# Varying a nanobody against nuclear transport factor 2

The target was nuclear transport factor 2: MANFADVAKQFVEFYYHQFDADRKQLAPLYILTIRQRENSMLTFESASIAGVGGIVEKLSCLPFEKVKHAVSTLDAQPSENGGILILVTGALLVDEEERSMNYSQAFQLLPDGAGSYFIYNDIFKLVFG

The starting nanobody, numbered sequentially rather than by an antibody scheme: QVQLVESGGGVVQPGRSLRLSCAASGFTIRKSAMGWYRQAPGKQRELVASILIIFNYINYADSVKGRFTISRDNSKNTMYLQMNSLKPEDTAVYYCARSDGWRPDTEEDYPYWGQGTQVTVSS

The two are predicted to dock like this:
Amino acid sequence: MANFADVAKQFVEFYYHQFDADRKQLAPLYILTIRQRENSMLTFESASIAGVGGIVEKLSCLPFEKVKHAVSTLDAQPSENGGILILVTGALLVDEEERSMNYSQAFQLLPDGAGSYFIYNDIFKLVFG
Amino acid sequence: QVQLVESGGGVVQPGRSLRLSCAASGFTIRKSAMGWYRQAPGKQRELVASILIIFNYINYADSVKGRFTISRDNSKNTMYLQMNSLKPEDTAVYYCARSDGWRPDTEEDYPYWGQGTQVTVSS
């Protein structure tokens, strides 16, 4: 359990770099086995999707041609089963828009049993206000 | 000091399999981005497969997808490349490479290399 904060930081930096560069390539970070209890879940603006195929399709269909995530805060905790709970707040800049949109995103990483982590839960929410 | 030692190369007939190993020392592979590159005679070195081990993030060159599998054993600090259905065009020196970064995009992002192991696929 040592270094959960380092893993969380590395994950968030890698995830957003890959998201902003080519979000279709995020698939390997989500669980690939088709078992109900092992299916990763994305909730994006209150719409919930299970399974890597659906998650990648949802991300690919987002109305963003160019996107950049700017992380403002990152907090992490160790969780049950060797997992890591991560909460990010930040700003999202989309296409040619001059105003960014505030967002919050929570990730639950779980160990895969072979020394790696994968995304089990992913909740993304735009924050208005 | 960082060291990478490839092994498992050899001469095989088309359609056969080989498994390459990359034994690492001086760092923990679990915390690294690693890759397999190959260089055929007279050609530029090309990426075959890469892995960011801590998140099991794996990429393959299109020419090897479905035939090659990258894997690792963290307890032995060793990365592997299982090469199935080998073709003459797979003939090359295969190199293991390691990056200090977590987002290697190009060969320049891999400052550490092994000496290579020869794989020859011919009748």
């Amino acid at each position: 359990m040592a270094n959960f904060a380092d893993v969380a930081k590395q994950f968030v930096e890698f995830y957003y770099h890959q998201f902003d560069a080519d979000r279709k390539q995020l698939a390997p970070l989500y669980i690939l086995t088709i078992r109900q209890r092992e299916n990763s879940m994305l909730t994006f603006e209150s719409a919930s999707i299970a399974g890597v195929g659906g998650i990648v399709e949802k991300l690919s269909c987002l109305p963003f041609e160019k996107v950049k995530h700017a992380v403002s805060t990152l907090d992490a905790q160790p969780s049950e089963n060797g997992g890591i709970l991560i909460l990010v707040t930040g700003a999202l800049l989309v296409d040619e828009e001059e105003r960014s949109m505030n967002y919050s995103q929570a990730f639950q990483l779980l160990p895969d049993g072979a020394g790696s982590y994968f995304i089990y839960n992913d909740i993304f929410k735009l924050v208005f206000g | 000091q960082v060291q990478l030692v490839e092994s498992g190369g050899g001469v095989v007939q088309p359609g056969r399999s080989l498994r390459l190993s990359c034994a690492a020392s001086g760092f923990t592979i679990r915390k690294s981005a690693m890759g397999w590159y190959r260089q055929a005679p007279g050609k530029q070195r090309e990426l075959v497969a890469s892995i960011l081990i801590i998140f099991n993030y794996i990429n393959y060159a299109d020419s090897v997808k479905g035939r090659f599998t990258i894997s690792r054993d963290n307890s032995k600090n060793t990365m592997y490349l299982q090469m199935n259905s080998l073709k003459p065009e797979d003939t090359a020196v295969y190199y293991c490479a390691r990056s200090d970064g977590w987002r290697p995009d190009t060969e320049e992002d891999y400052p550490y290399w092994g000496q290579g192991t020869q794989v020859t696929v011919s009748s």

All structures and binding effects described here were computed rather than measured, so however plausible, they remain predictions.

## 1. I54L+R103Y

In the starting nanobody, I54 of CDR2 lay against target Y117 and shared a backbone hydrogen bond with it. R103 of CDR3 rested on target F14 and H17, hydrogen-bonding to the latter. The variant gave a predicted gain and became the parent. L54 kept both interactions and added target V7, while Y103 kept the packing without the hydrogen bond. Extra nonpolar contact may have helped, though neither change was tested alone.

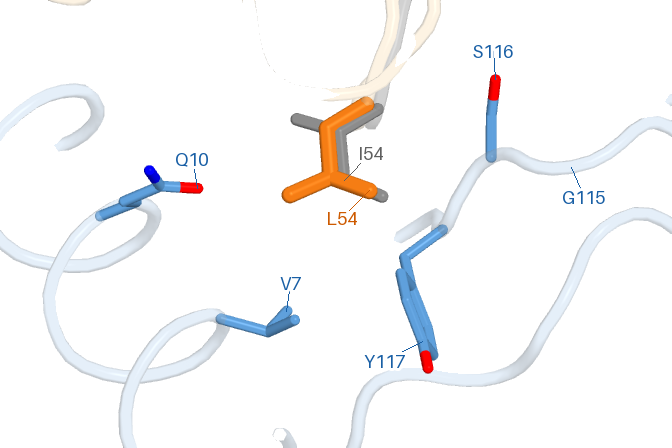
I54L beside target V7, Q10 and Y117, with the old side chain gray, the new one orange and target residues blue. The close-ups each come from a single predicted structure, whose polar contacts are dashed; some don't hold up in repeat predictions, and the text doesn't count them.

## 2. K31F+G101S

K31 of CDR1 only grazed target N3, and G101 of CDR3 had no lasting contact. Predicted affinity was much higher, and both changes were kept. F31 settled on target A2, while S101 found no steady partner. Binder F55 traded target V7 and Q10 for L29 and L109, and binder W102 reached target F11. Better burial of these rings could explain the pair's effect.

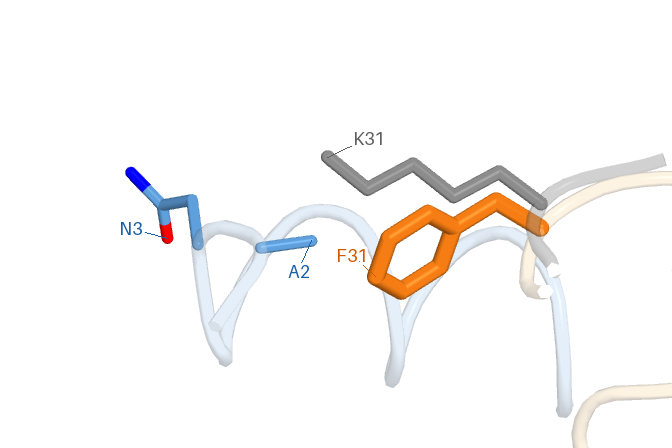
K31F with target A2 and N3.

## 3. R30N+Y103H

The parent's R30 hydrogen-bonded to the backbone of target G115, and its Y103 lay along a target helix at E13, F14 and H17. The predicted effect was negative, so the parent stayed. N30 lost the bond, H103 touched only H17, and binder F55 left target L29 and L109. Asparagine was perhaps too short to replace arginine.

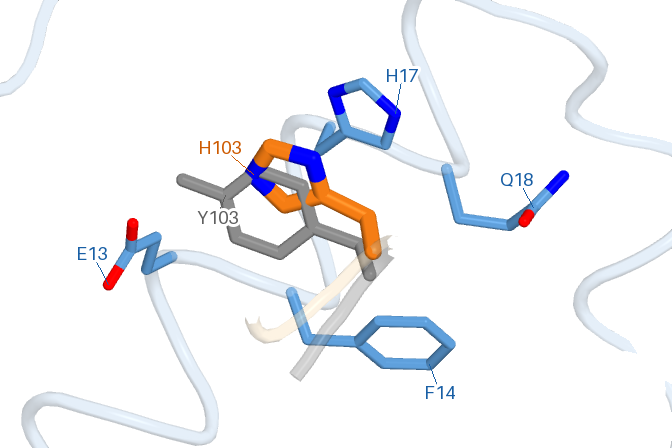
Y103H with target E13, F14, H17 and Q18.

## 4. T28D+F31E

In CDR1, T28 had no steady partner, while F31 touched target A2. A large predicted loss followed. The complex could not be modelled reliably, so a penalty for replacing a nonpolar ring and adding two negative charges is only a guess.

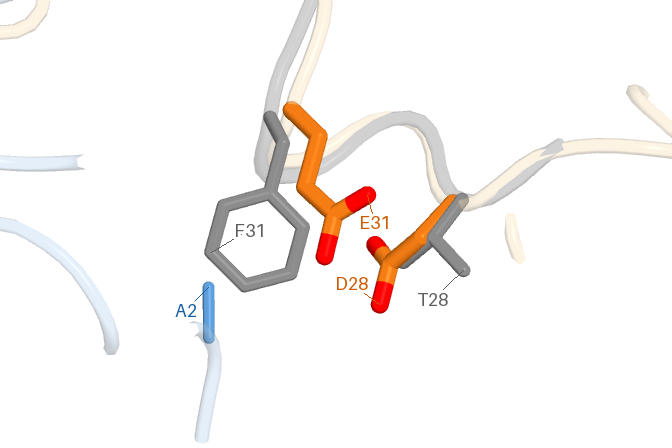
T28D+F31E laid onto the parent's pose near target A2.

## 5. L54A+Y103H

Binder L54 contacted target V7 and Y117, and binder Y103 covered target E13, F14 and H17. This variant was predicted to bind more tightly and became the parent. A54 gave up the packing but kept the backbone bond to Y117. H103 held all three helix contacts and hydrogen-bonded to H17. Binder F31, F55 and R72 gained target V7, F118 and A114, respectively. Since Y103H also appeared in variant 3, its value may depend on context; here the small alanine perhaps let neighbouring residues settle closer.

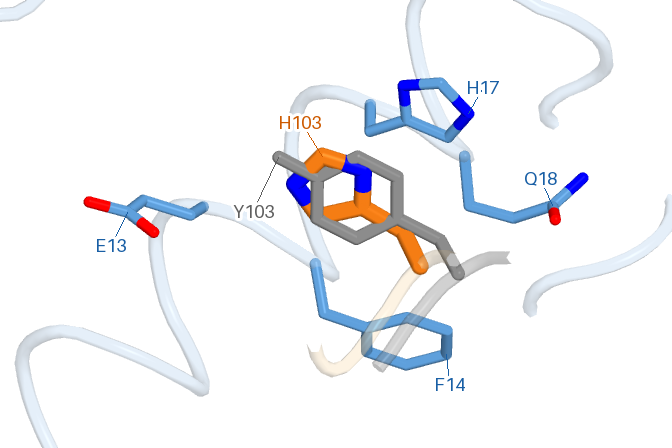
Y103H beside target E13, F14, H17 and Q18.

## 6. F55Y+W102Y

Binder F55 sat among target F11, L29, L109, Y117 and F118, while binder W102 covered target V7, Q10 and F11. Predicted affinity was far lower, with no dependable model of the complex. Burying a hydroxyl in that hydrophobic cluster may have been costly, as may shrinking the tryptophan.

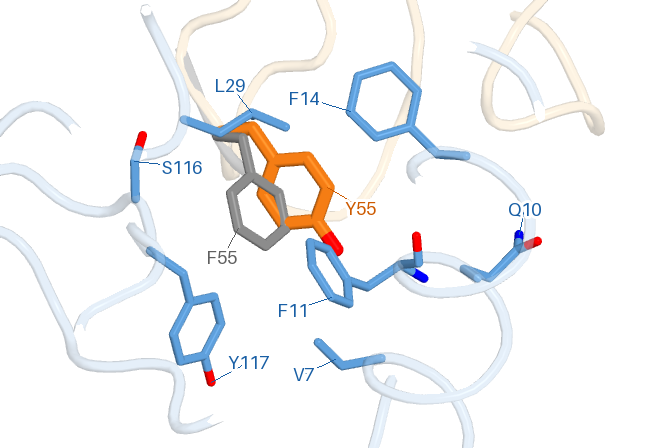
F55Y laid onto the parent's pose among target F11, F14, L29 and Y117.

## 7. R30I+A54L

Binder R30 and A54 bonded to the target backbone at G115 and Y117, respectively. The variant was predicted to bind much more weakly. I30, whose side chain cannot hydrogen-bond, merely brushed G115. L54 packed against target V7, Q10 and Y117, but binder F55 lost target L29 and L109. Leucine had been tolerated earlier, which casts more suspicion on losing the arginine.

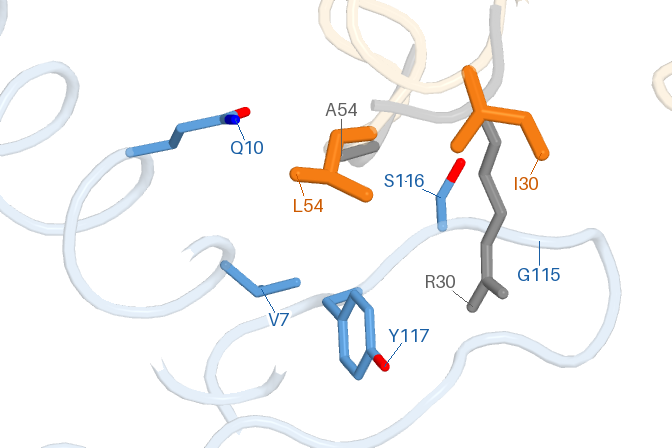
R30I+A54L with target V7, Q10, G115 and Y117.

## 8. N56S+Y57I

In CDR2, N56 skimmed target S116, while Y57 lay on target F14, P28 and L29 and hydrogen-bonded to Q18 and the Q25 backbone. The result was a large predicted loss. S56 gained a bond to S116, but I57 retained only F14 and L29. Losing tyrosine's reach and hydroxyl probably outweighed the new bond.

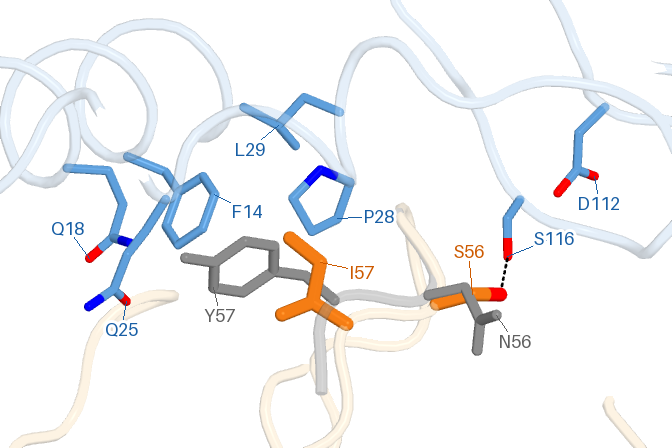
N56S+Y57I with target F14, Q18, Q25, P28, L29 and S116.

## 9. F31A+A54H

The parent's F31 touched target A2 and V7, and its A54 paired with the backbone of target Y117. The predicted effect was strongly negative. A31 made no lasting contact, while H54 kept the backbone bond and reached V7. Binder F55 lost target F118, and binder Y57 its bond to target Q18. The missing ring, the added bulk at 54, or both could have been responsible.

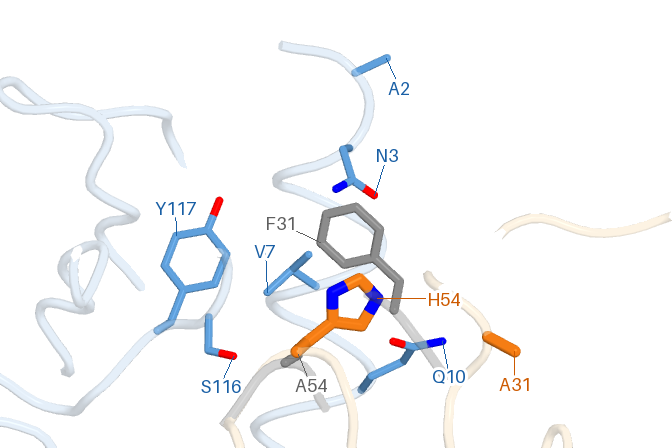
F31A+A54H with target A2, V7 and Y117.

## 10. R30Y+F55E

Binder R30 held the target loop at G115, and binder F55 occupied the hydrophobic cluster. Predicted affinity was much lower, and the nanobody's placement became uncertain. A carboxylate would be expected to fare poorly among nonpolar side chains, although the arginine was lost too.

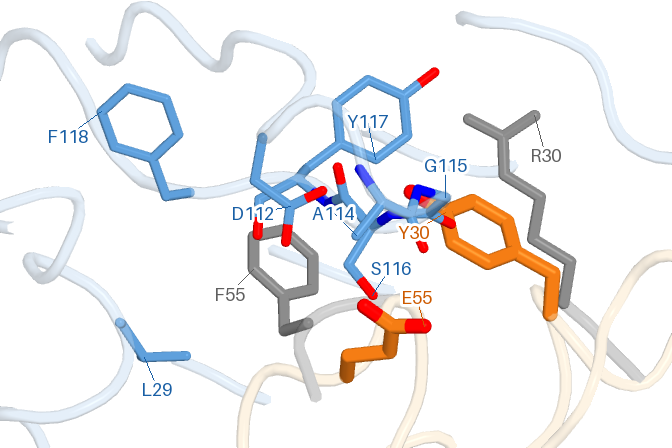
R30Y+F55E laid onto the parent's pose near target L29, G115, Y117 and F118.

## 11. F55L+W102K

The nanobody's F55 and W102 both leaned on target F11 and its surroundings. Replacing them brought a large predicted loss and left no trustworthy pose. Leucine preserved hydrophobicity and lysine a long aliphatic stem, but presumably the two could not replace the broad ring surfaces.

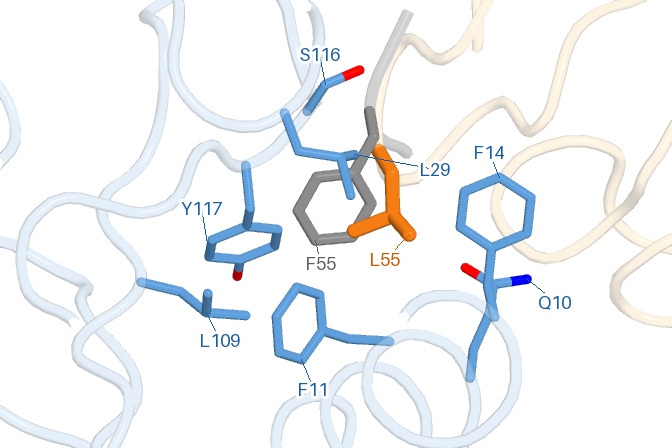
F55L with target F11, L29, L109 and Y117.

## 12. F31I+F55Y

Binder F31 covered target A2 and V7, while binder F55 reached target L29 and L109 within the cluster. Binding was predicted to be far weaker. With no reliable complex to inspect, the tyrosine hydroxyl was again a suspect, alongside the shorter, branched isoleucine.

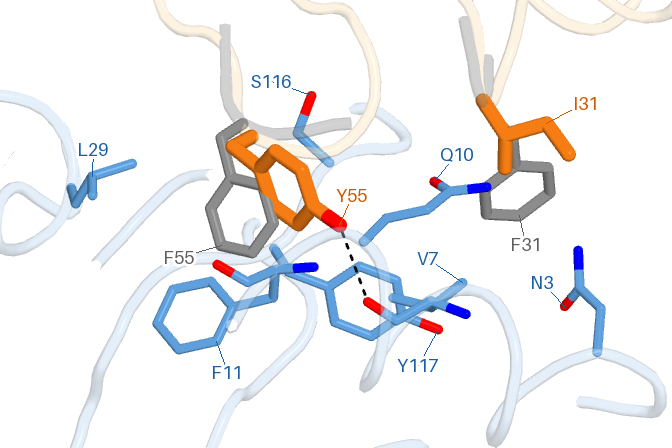
F31I+F55Y with target N3, V7, F11, L29 and Y117.

## 13. I53N+D100N

Binder I53 and D100 used their backbones to hydrogen-bond to target S116 and Q10, respectively. The predicted effect was sharply negative, and no convincing pose emerged. Asparagine could in principle make both bonds, so the contacts do not explain this result.

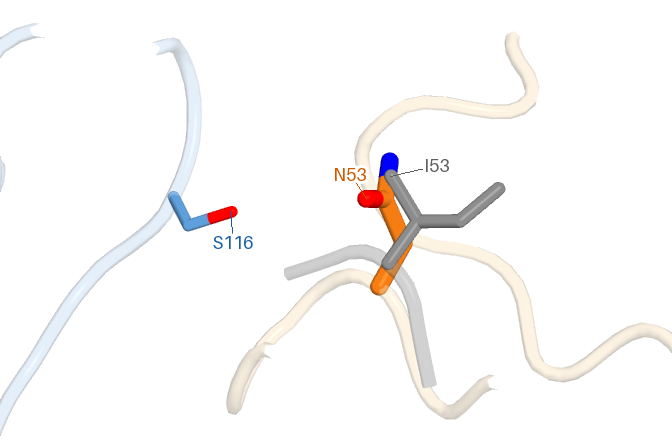
I53N laid onto the parent's pose beside target S116.

## 14. F31Y+F55W

The parent's F31 lay on A2 and V7 near the target's N-terminus, and its F55 sat in the cluster. Although both positions stayed aromatic, the predicted loss was large and the binding mode unresolved. The cluster may have lacked room for tryptophan, though F31Y could also have contributed.

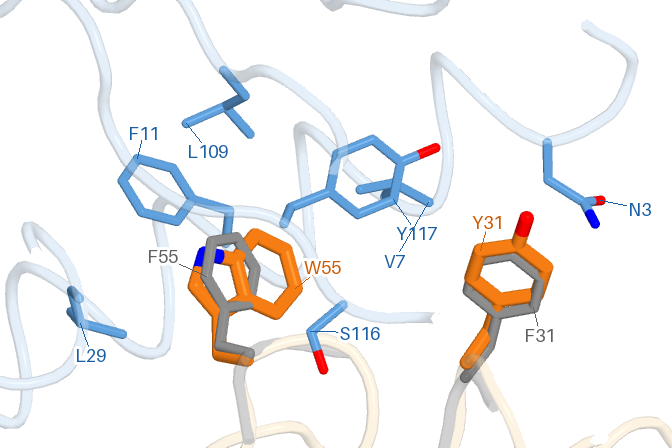
F31Y+F55W with target N3, V7, F11, L29 and L109.

## 15. R30V+D105Q

Binder R30 bonded to the backbone of target G115, and D105 of CDR3 to target H17. This variant was predicted to bind far more weakly. Q105 kept the bond to H17 and added packing, whereas V30 hardly reached G115. That made the missing arginine the likelier cause.

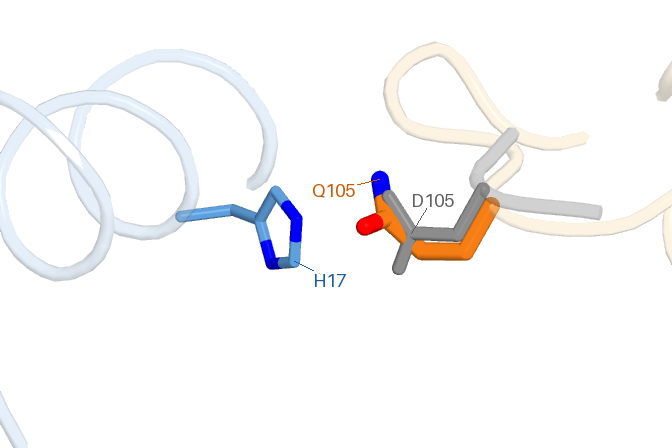
D105Q beside target H17.

## 16. L52I+F55P

In CDR2, L52 rested on target F14, and F55 filled the neighbouring cluster. Predicted affinity fell steeply, with no credible placement of the nanobody. Proline removed the aromatic ring and may have distorted the loop that paired with target Y117; the part played by L52I is unknown.

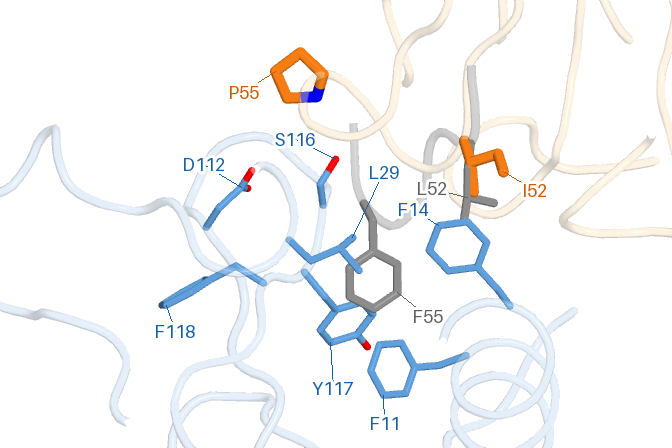
L52I+F55P laid onto the parent's pose near target F11, F14, L29 and Y117.

## 17. F55Y+Y57F

Binder F55 faced nonpolar side chains, whereas binder Y57 hydrogen-bonded to target Q18 and Q25. Moving the hydroxyl from one ring to the other produced a large predicted loss and an unreliable model. The exchange plausibly put a polar group where it lacked a partner and removed one that had two.

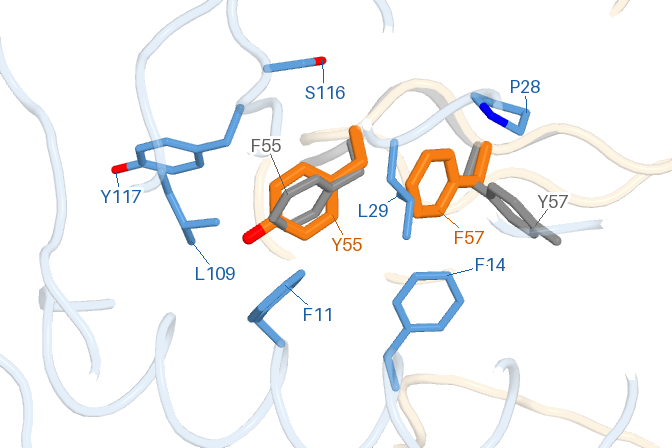
F55Y+Y57F laid onto the parent's pose near target F11, F14, P28, L29 and L109.

## 18. R30Y+Y57F

Binder R30 and Y57 both bonded to the target backbone, at G115 and Q25, respectively. The predicted effect was strongly negative, and the pose was uncertain even with binder F55 intact. This suggests that at least one of the original side chains supplied important hydrogen bonding.

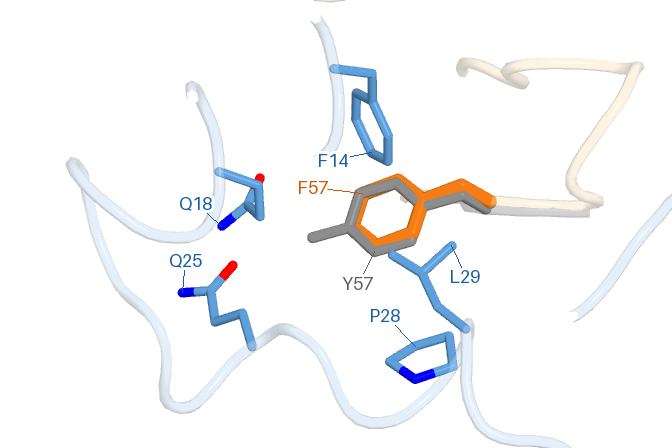
Y57F with target F14, Q18, Q25, P28 and L29.

## The final design and what the target wants

The best design was variant 5, which carried K31F+I54A+G101S+R103H relative to the start and was predicted to bind much more tightly.

Its sequence: QVQLVESGGGVVQPGRSLRLSCAASGFTIRFSAMGWYRQAPGKQRELVASILIAFNYINYADSVKGRFTISRDNSKNTMYLQMNSLKPEDTAVYYCARSDSWHPDTEEDYPYWGQGTQVTVSS

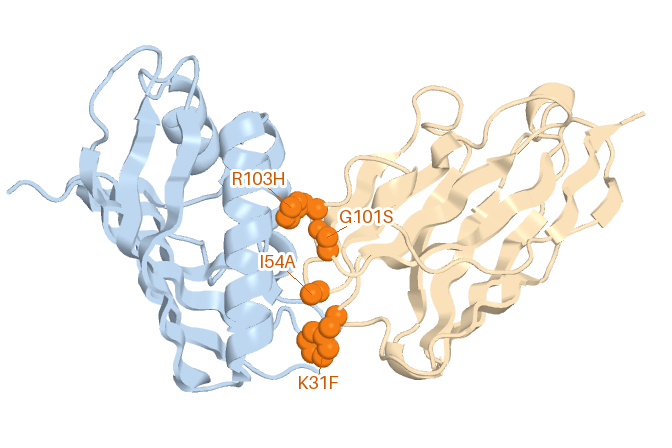
The final complex, with the target pale blue, the binder pale orange and side chains that differ from the start as orange spheres.

The predictions favor an aromatic core on the binder: F55 among target F11, L29, L109, Y117 and F118; W102 on target V7, Q10 and F11; and Y57 over target F14, P28 and L29, with its hydroxyl available to Q18 and Q25. Around that core, they favor R30 reaching the backbone of target G115, F31 covering target A2 and V7, a small residue at 54 pairing backbones with target Y117, and H103 packing against and bonding to target H17.

They disfavor replacing binder F55, even with another aromatic residue, removing the hydroxyl of Y57, or giving up R30, F31 or W102. Because the changes always came in pairs, each single-residue preference remains an inference, firmest at positions 30 and 55, where several different replacements all accompanied predicted losses.